A minibinder and its variants against an Enterobacteriaceae DNA-binding protein

The target is a DNA-binding protein from Enterobacteriaceae.

Target sequence: MMHKSQDIGRIPEIISDLAYHAAQVLIESMNVDSASAKNVGHAIADRMMRNWGGQSIYFPKGISGRASDRDYQIYSECNGRNYAELAKKYNLTLQWIYKIVKRVHTEKQQKQRML

Starting binder sequence: SRRLSAREARRALREAARRRDRSPVVKRVSPGAVAFFVYDRRSGYFIALYIDLDRGRFEFRRSRDEEEVVRFVERVQ

The predicted pose of the binder on its target:
């Protein structure tokens, strides 16, 4: 008896391919960390399956959640006045630098509270 | 670094329609934003996906009407 994998996989190939390409472009061309890019790709695939009319979707709260080694390095170099210099140095947008600094700050506060 | 015009969006959609492997046409809109264009021959649907890293948003539109997708790209930017 032939049975398709119907319980999970009815995601059109085009949706999954597009989500994968989006994640790779974010990593390779826009310098997004791998974990954030993967989560964005998953969010894209999930939403495109459920709604073809198009809607604005904010990234899930956990999408940029875990700070990378680069994020910690950026944080350590930040002096509160050099955001633009950091954006240029790391080839990231100014707003993304702000998100990184906030992410690391939050993680450091959480670690202190647990210790 | 500048918004995609309607002409540029239409050209990207037509380029996507010519691709046999269904790979997306990718257009970098700005340092923090990128658009993807795909055409599915089996269904006749155009798909555009717009990602804005700075606002933390993405938006997409699927339509058999090329001009509906062009208008979407103009609006979303």
């Amino acid at each position: 008896m032939m049975h398709k994998s119907q319980d999970i996989g009815r995601i059109p190939e085009i949706i999954s391919d597009l989500a994968y390409h989006a994640a790779q472009v974010l990593i390779e061309s826009m310098n997004v960390d791998s974990a954030s890019a993967k989560n964005v790709g998953h969010a894209i695939a999930d939403r495109m399956m459920r709604n073809w009319g198009g809607q604005s979707i904010y990234f899930p709260k956990g999408i940029s959640g875990r700070a990378s080694d680069r994020d910690y390095q950026i944080y350590s170099e930040c002096n509160g006045r050099n955001y633009a210099e950091l954006a240029k140095k790391y080839n990231l947008t100014l707003q993304w630098i702000y998100k990184i600094v906030k992410r690391v700050h939050t993680e450091k506060q959480q670690k202190q509270r647990m210790l | 670094s500048r918004r995609l015009s309607a002409r540029e969006a239409r050209r990207a959609l037509r380029e996507a329609a010519r691709r046999r492997d269904r790979s997306p046409v990718v257009k970098r809109v700005s340092p923090g934003a990128v658009a993807f264009f795909v055409y599915d021959r089996r269904s006749g649907y155009f798909i555009a996906l717009y990602i804005d890293l700075d606002r933390g948003r993405f938006e997409f539109r699927r339509s058999r009407d090329e001009e509906e997708v062009v208008r979407f790209v103009e609006r979303v930017q």

All complexes described here are computed models, and all binding outcomes are predictions drawn from them rather than measurements.

1. With F60W, the complex is predicted to be tighter than with the starting design. On the binder's fourth strand, phenylalanine lies against target R47, M48, N51 and G54. Tryptophan keeps these neighbours, reaches target Q55 and I57, and hydrogen-bonds to the backbone of N51, while its own backbone pairs with Q55. The larger ring and its NH donor probably suit this partly polar site. This variant becomes the current lead.

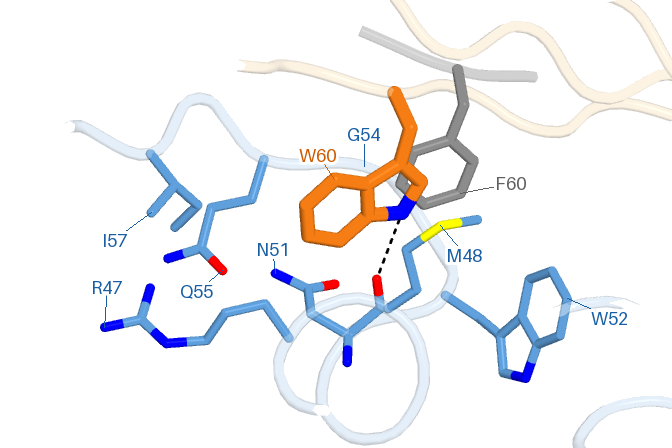
F60W among target R47, M48, N51, Q55 and I57, with the old side chain gray, the new one orange and target residues blue. Dashes in these pictures mark polar contacts in a single prediction; the text goes by what most predictions agree on, which may be fewer bonds.

2. The next variant, R62I/V76A, is a predicted improvement on the current lead. On the fourth strand, arginine touches only target W52, whereas isoleucine also meets I15 and M48 and pairs with the W52 backbone. A nonpolar side chain plausibly fits this hydrophobic patch better. Binder position 76, in the second helix, has no lasting target contact either way, although its effect is not tested separately. Both mutations are carried forward.

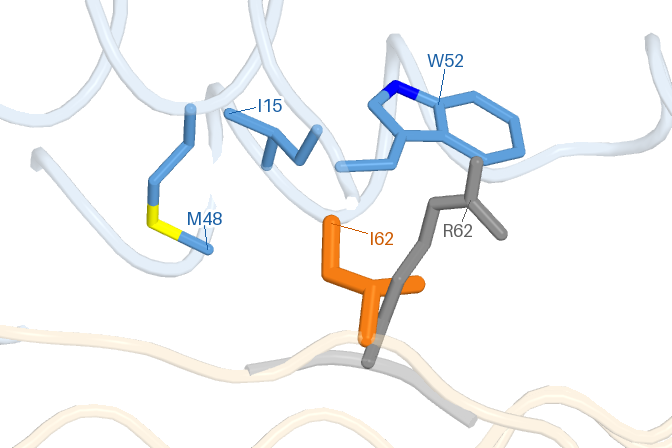
R62I beside target I15, M48 and W52, with the old binder laid onto the new pose.

3. The L49W/D54M variant's affinity is estimated to be far lower than that of the current lead. Binder L49, on the third strand, normally rests against target L18 and I44, while loop residue D54 has no steady partner. The variant cannot be placed reliably on the target. Tryptophan may be too bulky for the space leucine fills, but the two mutations cannot be judged apart.

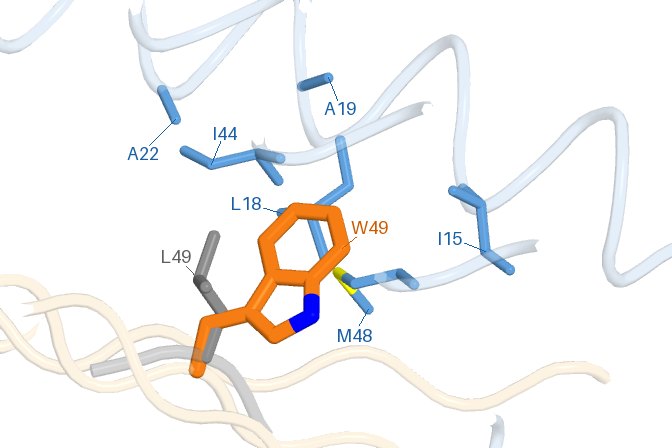
L49W superimposed on the earlier pose, near target L18, A22, I44 and M48.

4. Under R57S/I62M, predicted binding is preserved. Both positions lie on the binder's fourth strand. Serine touches target Y58 as arginine does, and methionine keeps the contacts of isoleucine while extending to target I11. Binder V38 and I47 lose touch with target I14, which may offset the longer reach. Neither mutation is kept.

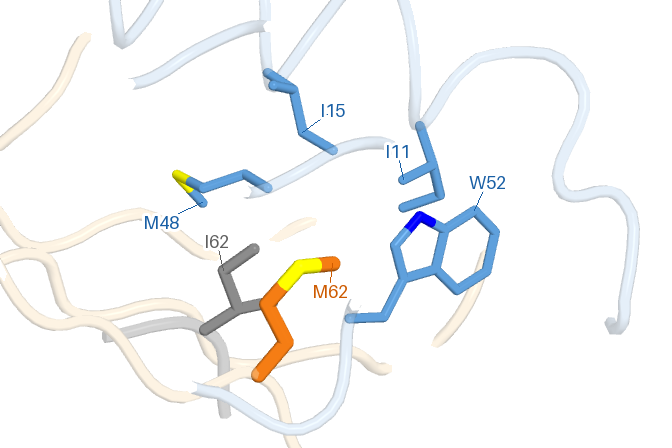
I62M beside target I11, I15, M48 and W52.

5. For I51E/R55Y, the computed consequence is that binding worsens greatly. Binder I51, on the third strand, sits against target I44 and F59, whereas loop residue R55 only grazes target Y58. No dependable arrangement emerges for the variant. The cost of burying a carboxylate among hydrophobic side chains is a likely cause, though the tyrosine may contribute.

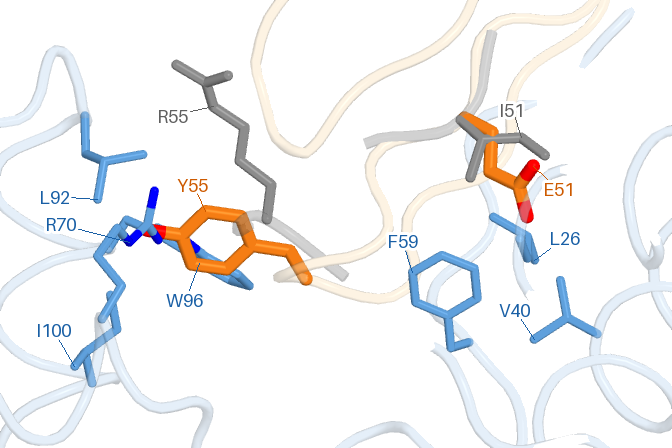
I51E/R55Y superimposed on the earlier pose, near target L26, V40, F59 and W96.

6. The complex bearing D52N is predicted to be about as tight as that of the current lead. Aspartate and asparagine alike, on the binder's third strand, merely brush target F59. The charge seems to matter little at so marginal a contact, and aspartate stays.

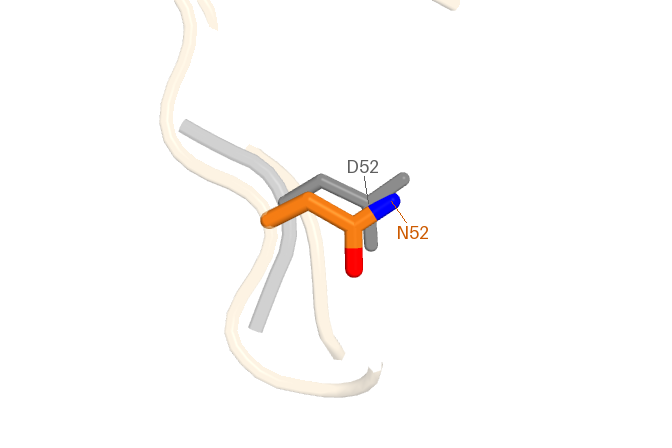
D52N, with no target residue close enough to be drawn.

7. R11A/R57S/I62M amounts to no clear predicted change from the current lead. Binder position 11, in the first helix, does not steadily engage the target as either residue. S57 again touches target Y58, and M62 again adds target I11 while other binder contacts with I14 lapse. Removing the helix arginine appears to add nothing to that pair, and the variant is set aside.

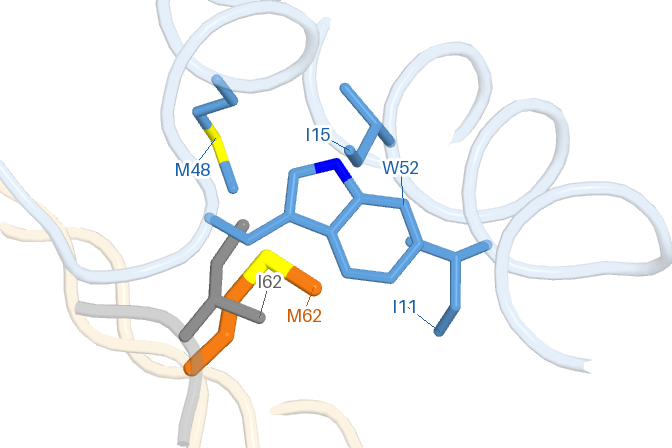
I62M in this variant, with target I11, I15, M48 and W52.

8. With R57S alone, affinity is estimated to be close to that of the current lead. Serine remains against target Y58, although binder I62 slips away from target I15. Tested in isolation, the mutation suggests that neither the length nor the charge of arginine is needed here. The lead is unchanged.

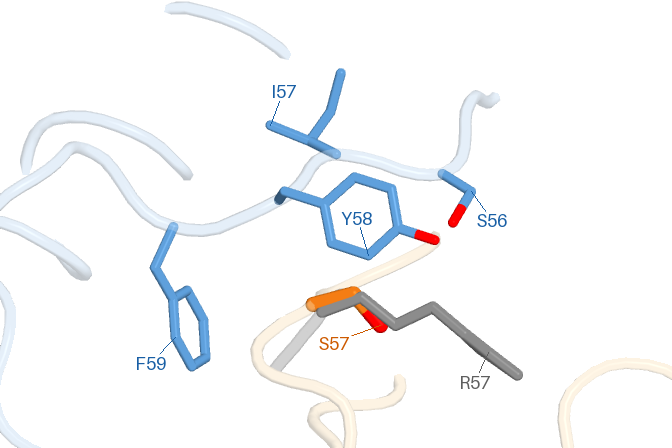
R57S alongside target S56, I57, Y58 and F59.

9. Under V38L/W60F/E66L, modelled binding is impaired. Binder F60 covers the same target residues as tryptophan but lacks the hydrogen bond to the N51 backbone. On the second strand, L38 keeps target L18 and loses I14, and helix position 66 stays out of steady contact. The result agrees with the advantage of tryptophan in the first variant, although the other mutations may share the cost.

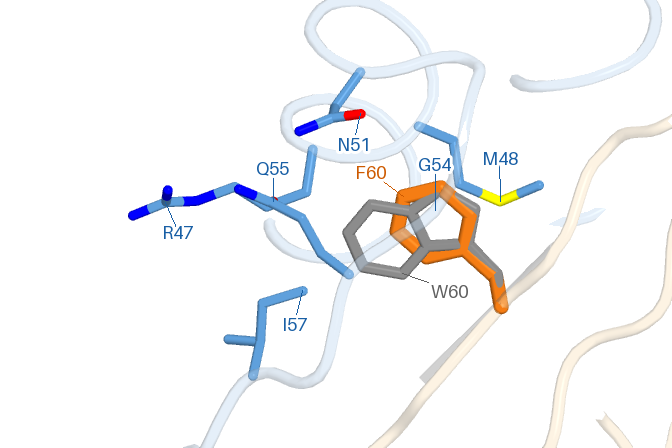
W60F among target R47, M48, N51 and I57, with the old binder laid onto the new pose.

10. In the case of L49D/F58R, predicted binding worsens sharply. In the lead, binder L49 meets target L18 and I44, and F58, on the fourth strand, nestles among target A43, I44, R47, I57 and F59. The variant yields no trustworthy model of the complex. Both mutations put charge into a largely nonpolar region, where shedding water is presumably too costly.

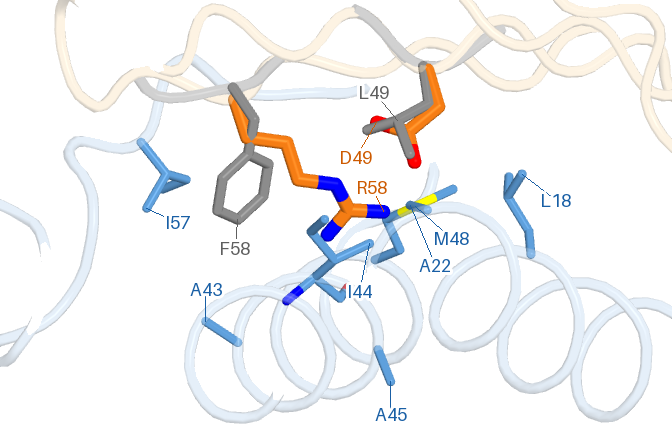
L49D/F58R superimposed on the earlier pose, near target L18, A43, I44 and I57.

11. With F36L, the modelled complex is about as tight as with the current lead. On the second strand, phenylalanine covers target L18, A22 and V25. Leucine trades V25 for H21 along the same target helix, and binder V26 and V34 take up the contact with V25. This compensation may explain why a smaller hydrophobic residue suffices. Phenylalanine is retained.

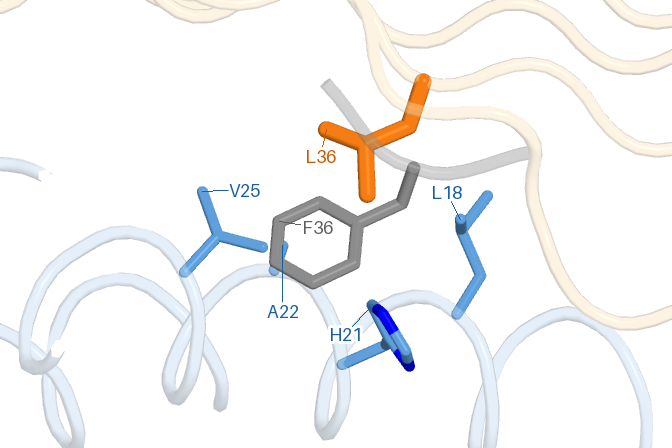
F36L facing target L18, H21, A22 and V25.

12. F36M/E59R registers as essentially no change in predicted binding. Binder M36, like leucine, lies against target L18, H21 and A22, leaving V25 to binder V26. On the fourth strand, R59 gives up glutamate's contact with target Q55 but hydrogen-bonds to S56. The charge reversal appears tolerated, at least in this pairing. Neither mutation is adopted.

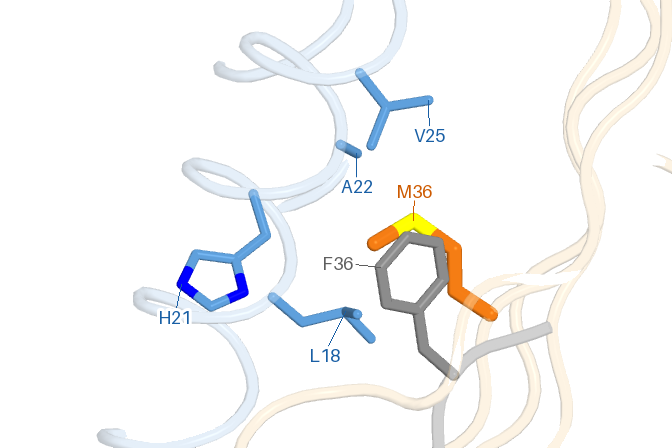
F36M facing target L18, H21, A22 and V25.

13. The S1Y/D52I/F58Y variant's affinity is estimated to be lower than that of the current lead. Binder Y58 keeps its backbone pairing with target I57 but loses A43 and R47, and binder I51 and L53 also shed hydrophobic contacts. Y1, at the binder's terminus, only skims target T93, and I52 has no steady partner. The added hydroxyl at position 58 may fit poorly in a snug nonpolar site, though no variant isolates it.

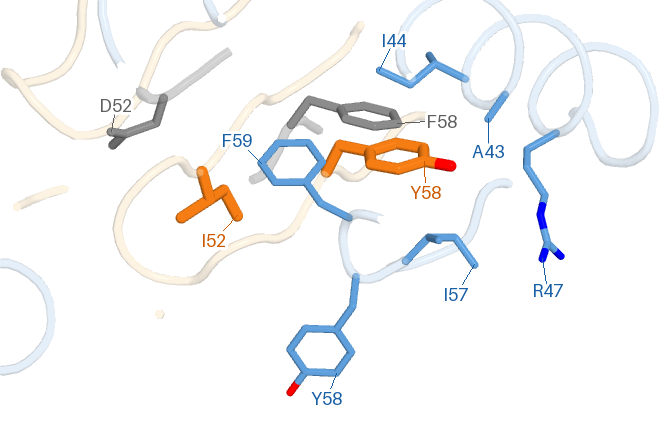
F58Y and D52I with target A43, I44, R47, I57 and F59.

14. Under G32L, binding is expected to be preserved. The glycine, in a binder loop, scarcely reaches target M30, whereas leucine settles against target W96. The new contact brings no evident benefit, for reasons the contacts do not reveal, and glycine stays.

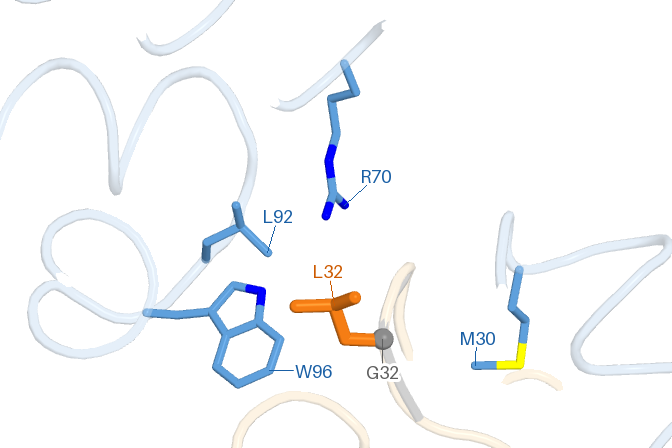
G32L near target M30, R70, L92 and W96, with the old binder laid onto the new pose.

15. For R28Q/W60P/I62M, the prediction is that binding worsens greatly. On the first strand, glutamine loses arginine's hydrogen bond to the backbone of target S29 and hardly meets M30. Binder P60 retains only target M48 and I57, and M62 no longer pairs with the backbone of target W52. Proline lacks both the indole and a backbone NH, so it may distort the strand as well as vacate the site. I62M is tolerated in other variants, which points to the other two mutations.

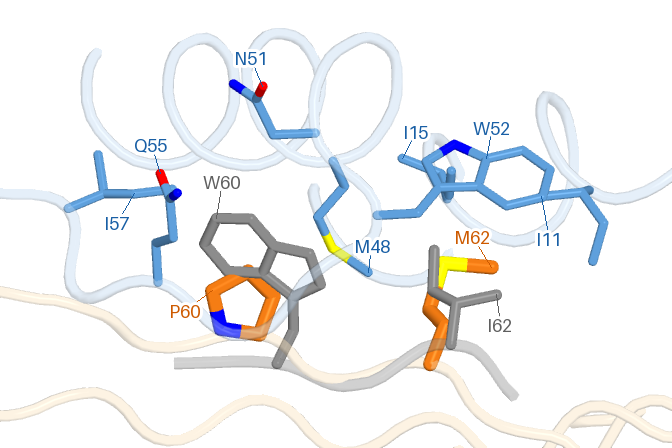
W60P and I62M with target I11, M48, N51, W52 and I57.

16. The complex bearing P31E/R57F/E59S is predicted to be tighter than that of the current lead. Where the loop proline only grazes target M30, binder E31 forms a salt bridge with target R70. F57 replaces arginine with an aromatic ring against target Y58. Binder S59 hydrogen-bonds to target S56 and the backbone of Q55, residues that glutamate simply rests against. Each change is chemically plausible, but none can be credited alone. All three are carried forward.

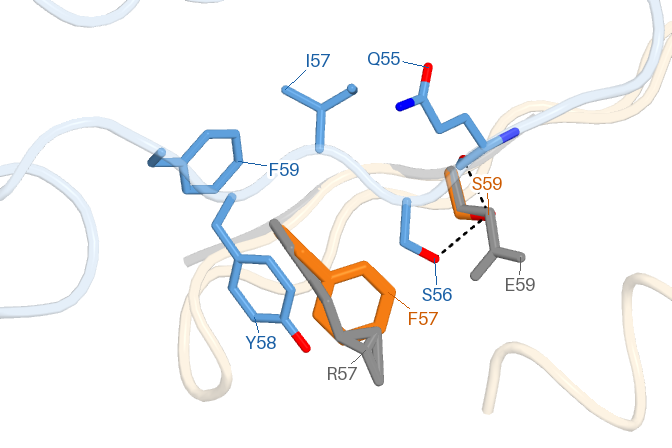
R57F and E59S along target Q55, S56 and Y58, with the old binder laid onto the new pose.

17. V34S/F36E/I62L is a large predicted regression from the current lead. In the lead's second strand, V34 touches target M30 and F36 spans target L18, H21, A22 and V25, while I62 meets target I15, M48 and W52. The variant's placement is too uncertain to assign contacts. Leucine is a conservative replacement, so the likelier cause is the polar and charged pair facing a mostly hydrophobic helix surface.

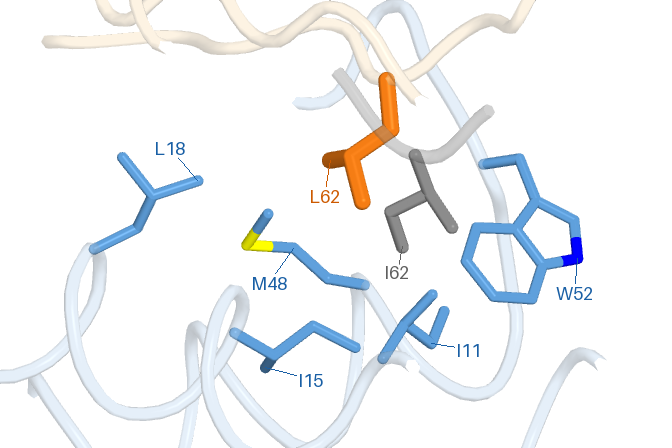
I62L with target I11, I15, L18, M48 and W52.

18. The I51F/R64Q variant's affinity is estimated to be lower than that of the current lead. Binder F51 keeps target I44 and F59 and adds L26 and V40, but binder S59 loses its hydrogen bond to target S56. In a loop, Q64 gives up arginine's faint contact with target Q6 and D7. The ring may crowd the interface despite touching more of it, although the contacts do not settle the cause.

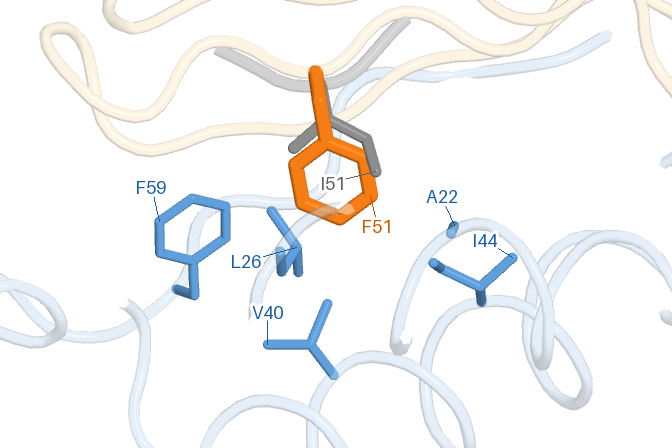
I51F among target A22, L26, V40, I44 and F59.

19. Under S30A/F36Y, predicted binding is severely impaired. Binder Y36 holds target L18 and H21 but loses A22 and V25, and binder V34 parts from target M30. On the first strand, A30 loses only a glancing contact with target W96. Since leucine and methionine are tolerated at position 36, the hydroxyl probably suits this nonpolar surface poorly, though an effect of S30A cannot be excluded.

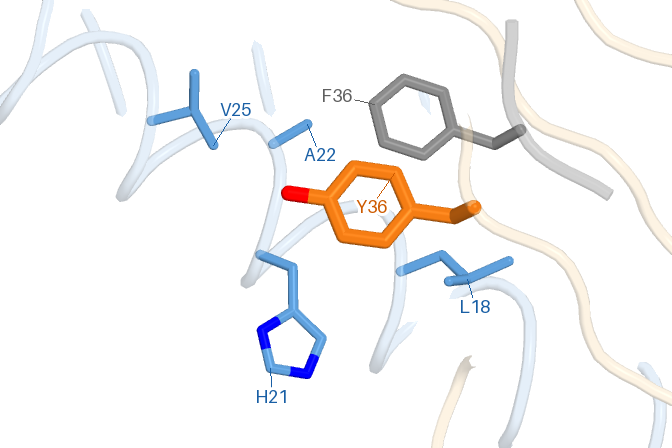
F36Y facing target L18, H21, A22 and V25.

The best design overall is variant 16, which carries P31E/R57F/E59S/F60W/R62I/V76A relative to the start. It is predicted to bind far better than the starting design, and its interface is modelled with confidence.

Final binder sequence: SRRLSAREARRALREAARRRDRSPVVKRVSEGAVAFFVYDRRSGYFIALYIDLDRGFFSWRISRDEEEVVRFVERAQ

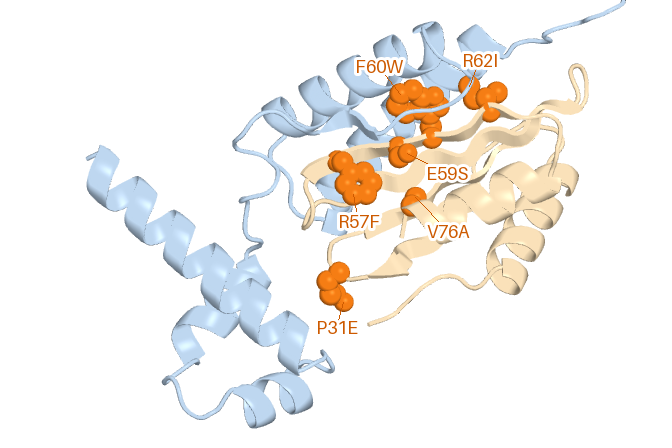
The final complex, with the target pale blue, the binder pale orange and side chains that differ from the start as orange spheres.

The predictions favor a binder that lays a hydrophobic sheet across the target's helices and pairs its fourth strand with the target backbone at W52, I57 and F59. Binder V34 and F36 cover the helix running through target L18 to M30, with leucine or methionine also acceptable at 36, while L49, I51 and F58 gather around target I44. Position 60 favors tryptophan, which combines broad packing with a hydrogen bond, and position 62 suits isoleucine or methionine. Around this core, the favored combination is glutamate at 31 opposite target R70, phenylalanine at 57 against target Y58, and serine at 59 beside target Q55 and S56.

The changes to avoid, all inferred from variants with several mutations, are charge at binder positions 36, 49, 51 or 58, larger rings at 49 or 51, tyrosine at 36 or 58, and proline at 60. In these models, a close nonpolar fit in the core appears to matter more than simply touching more of the target.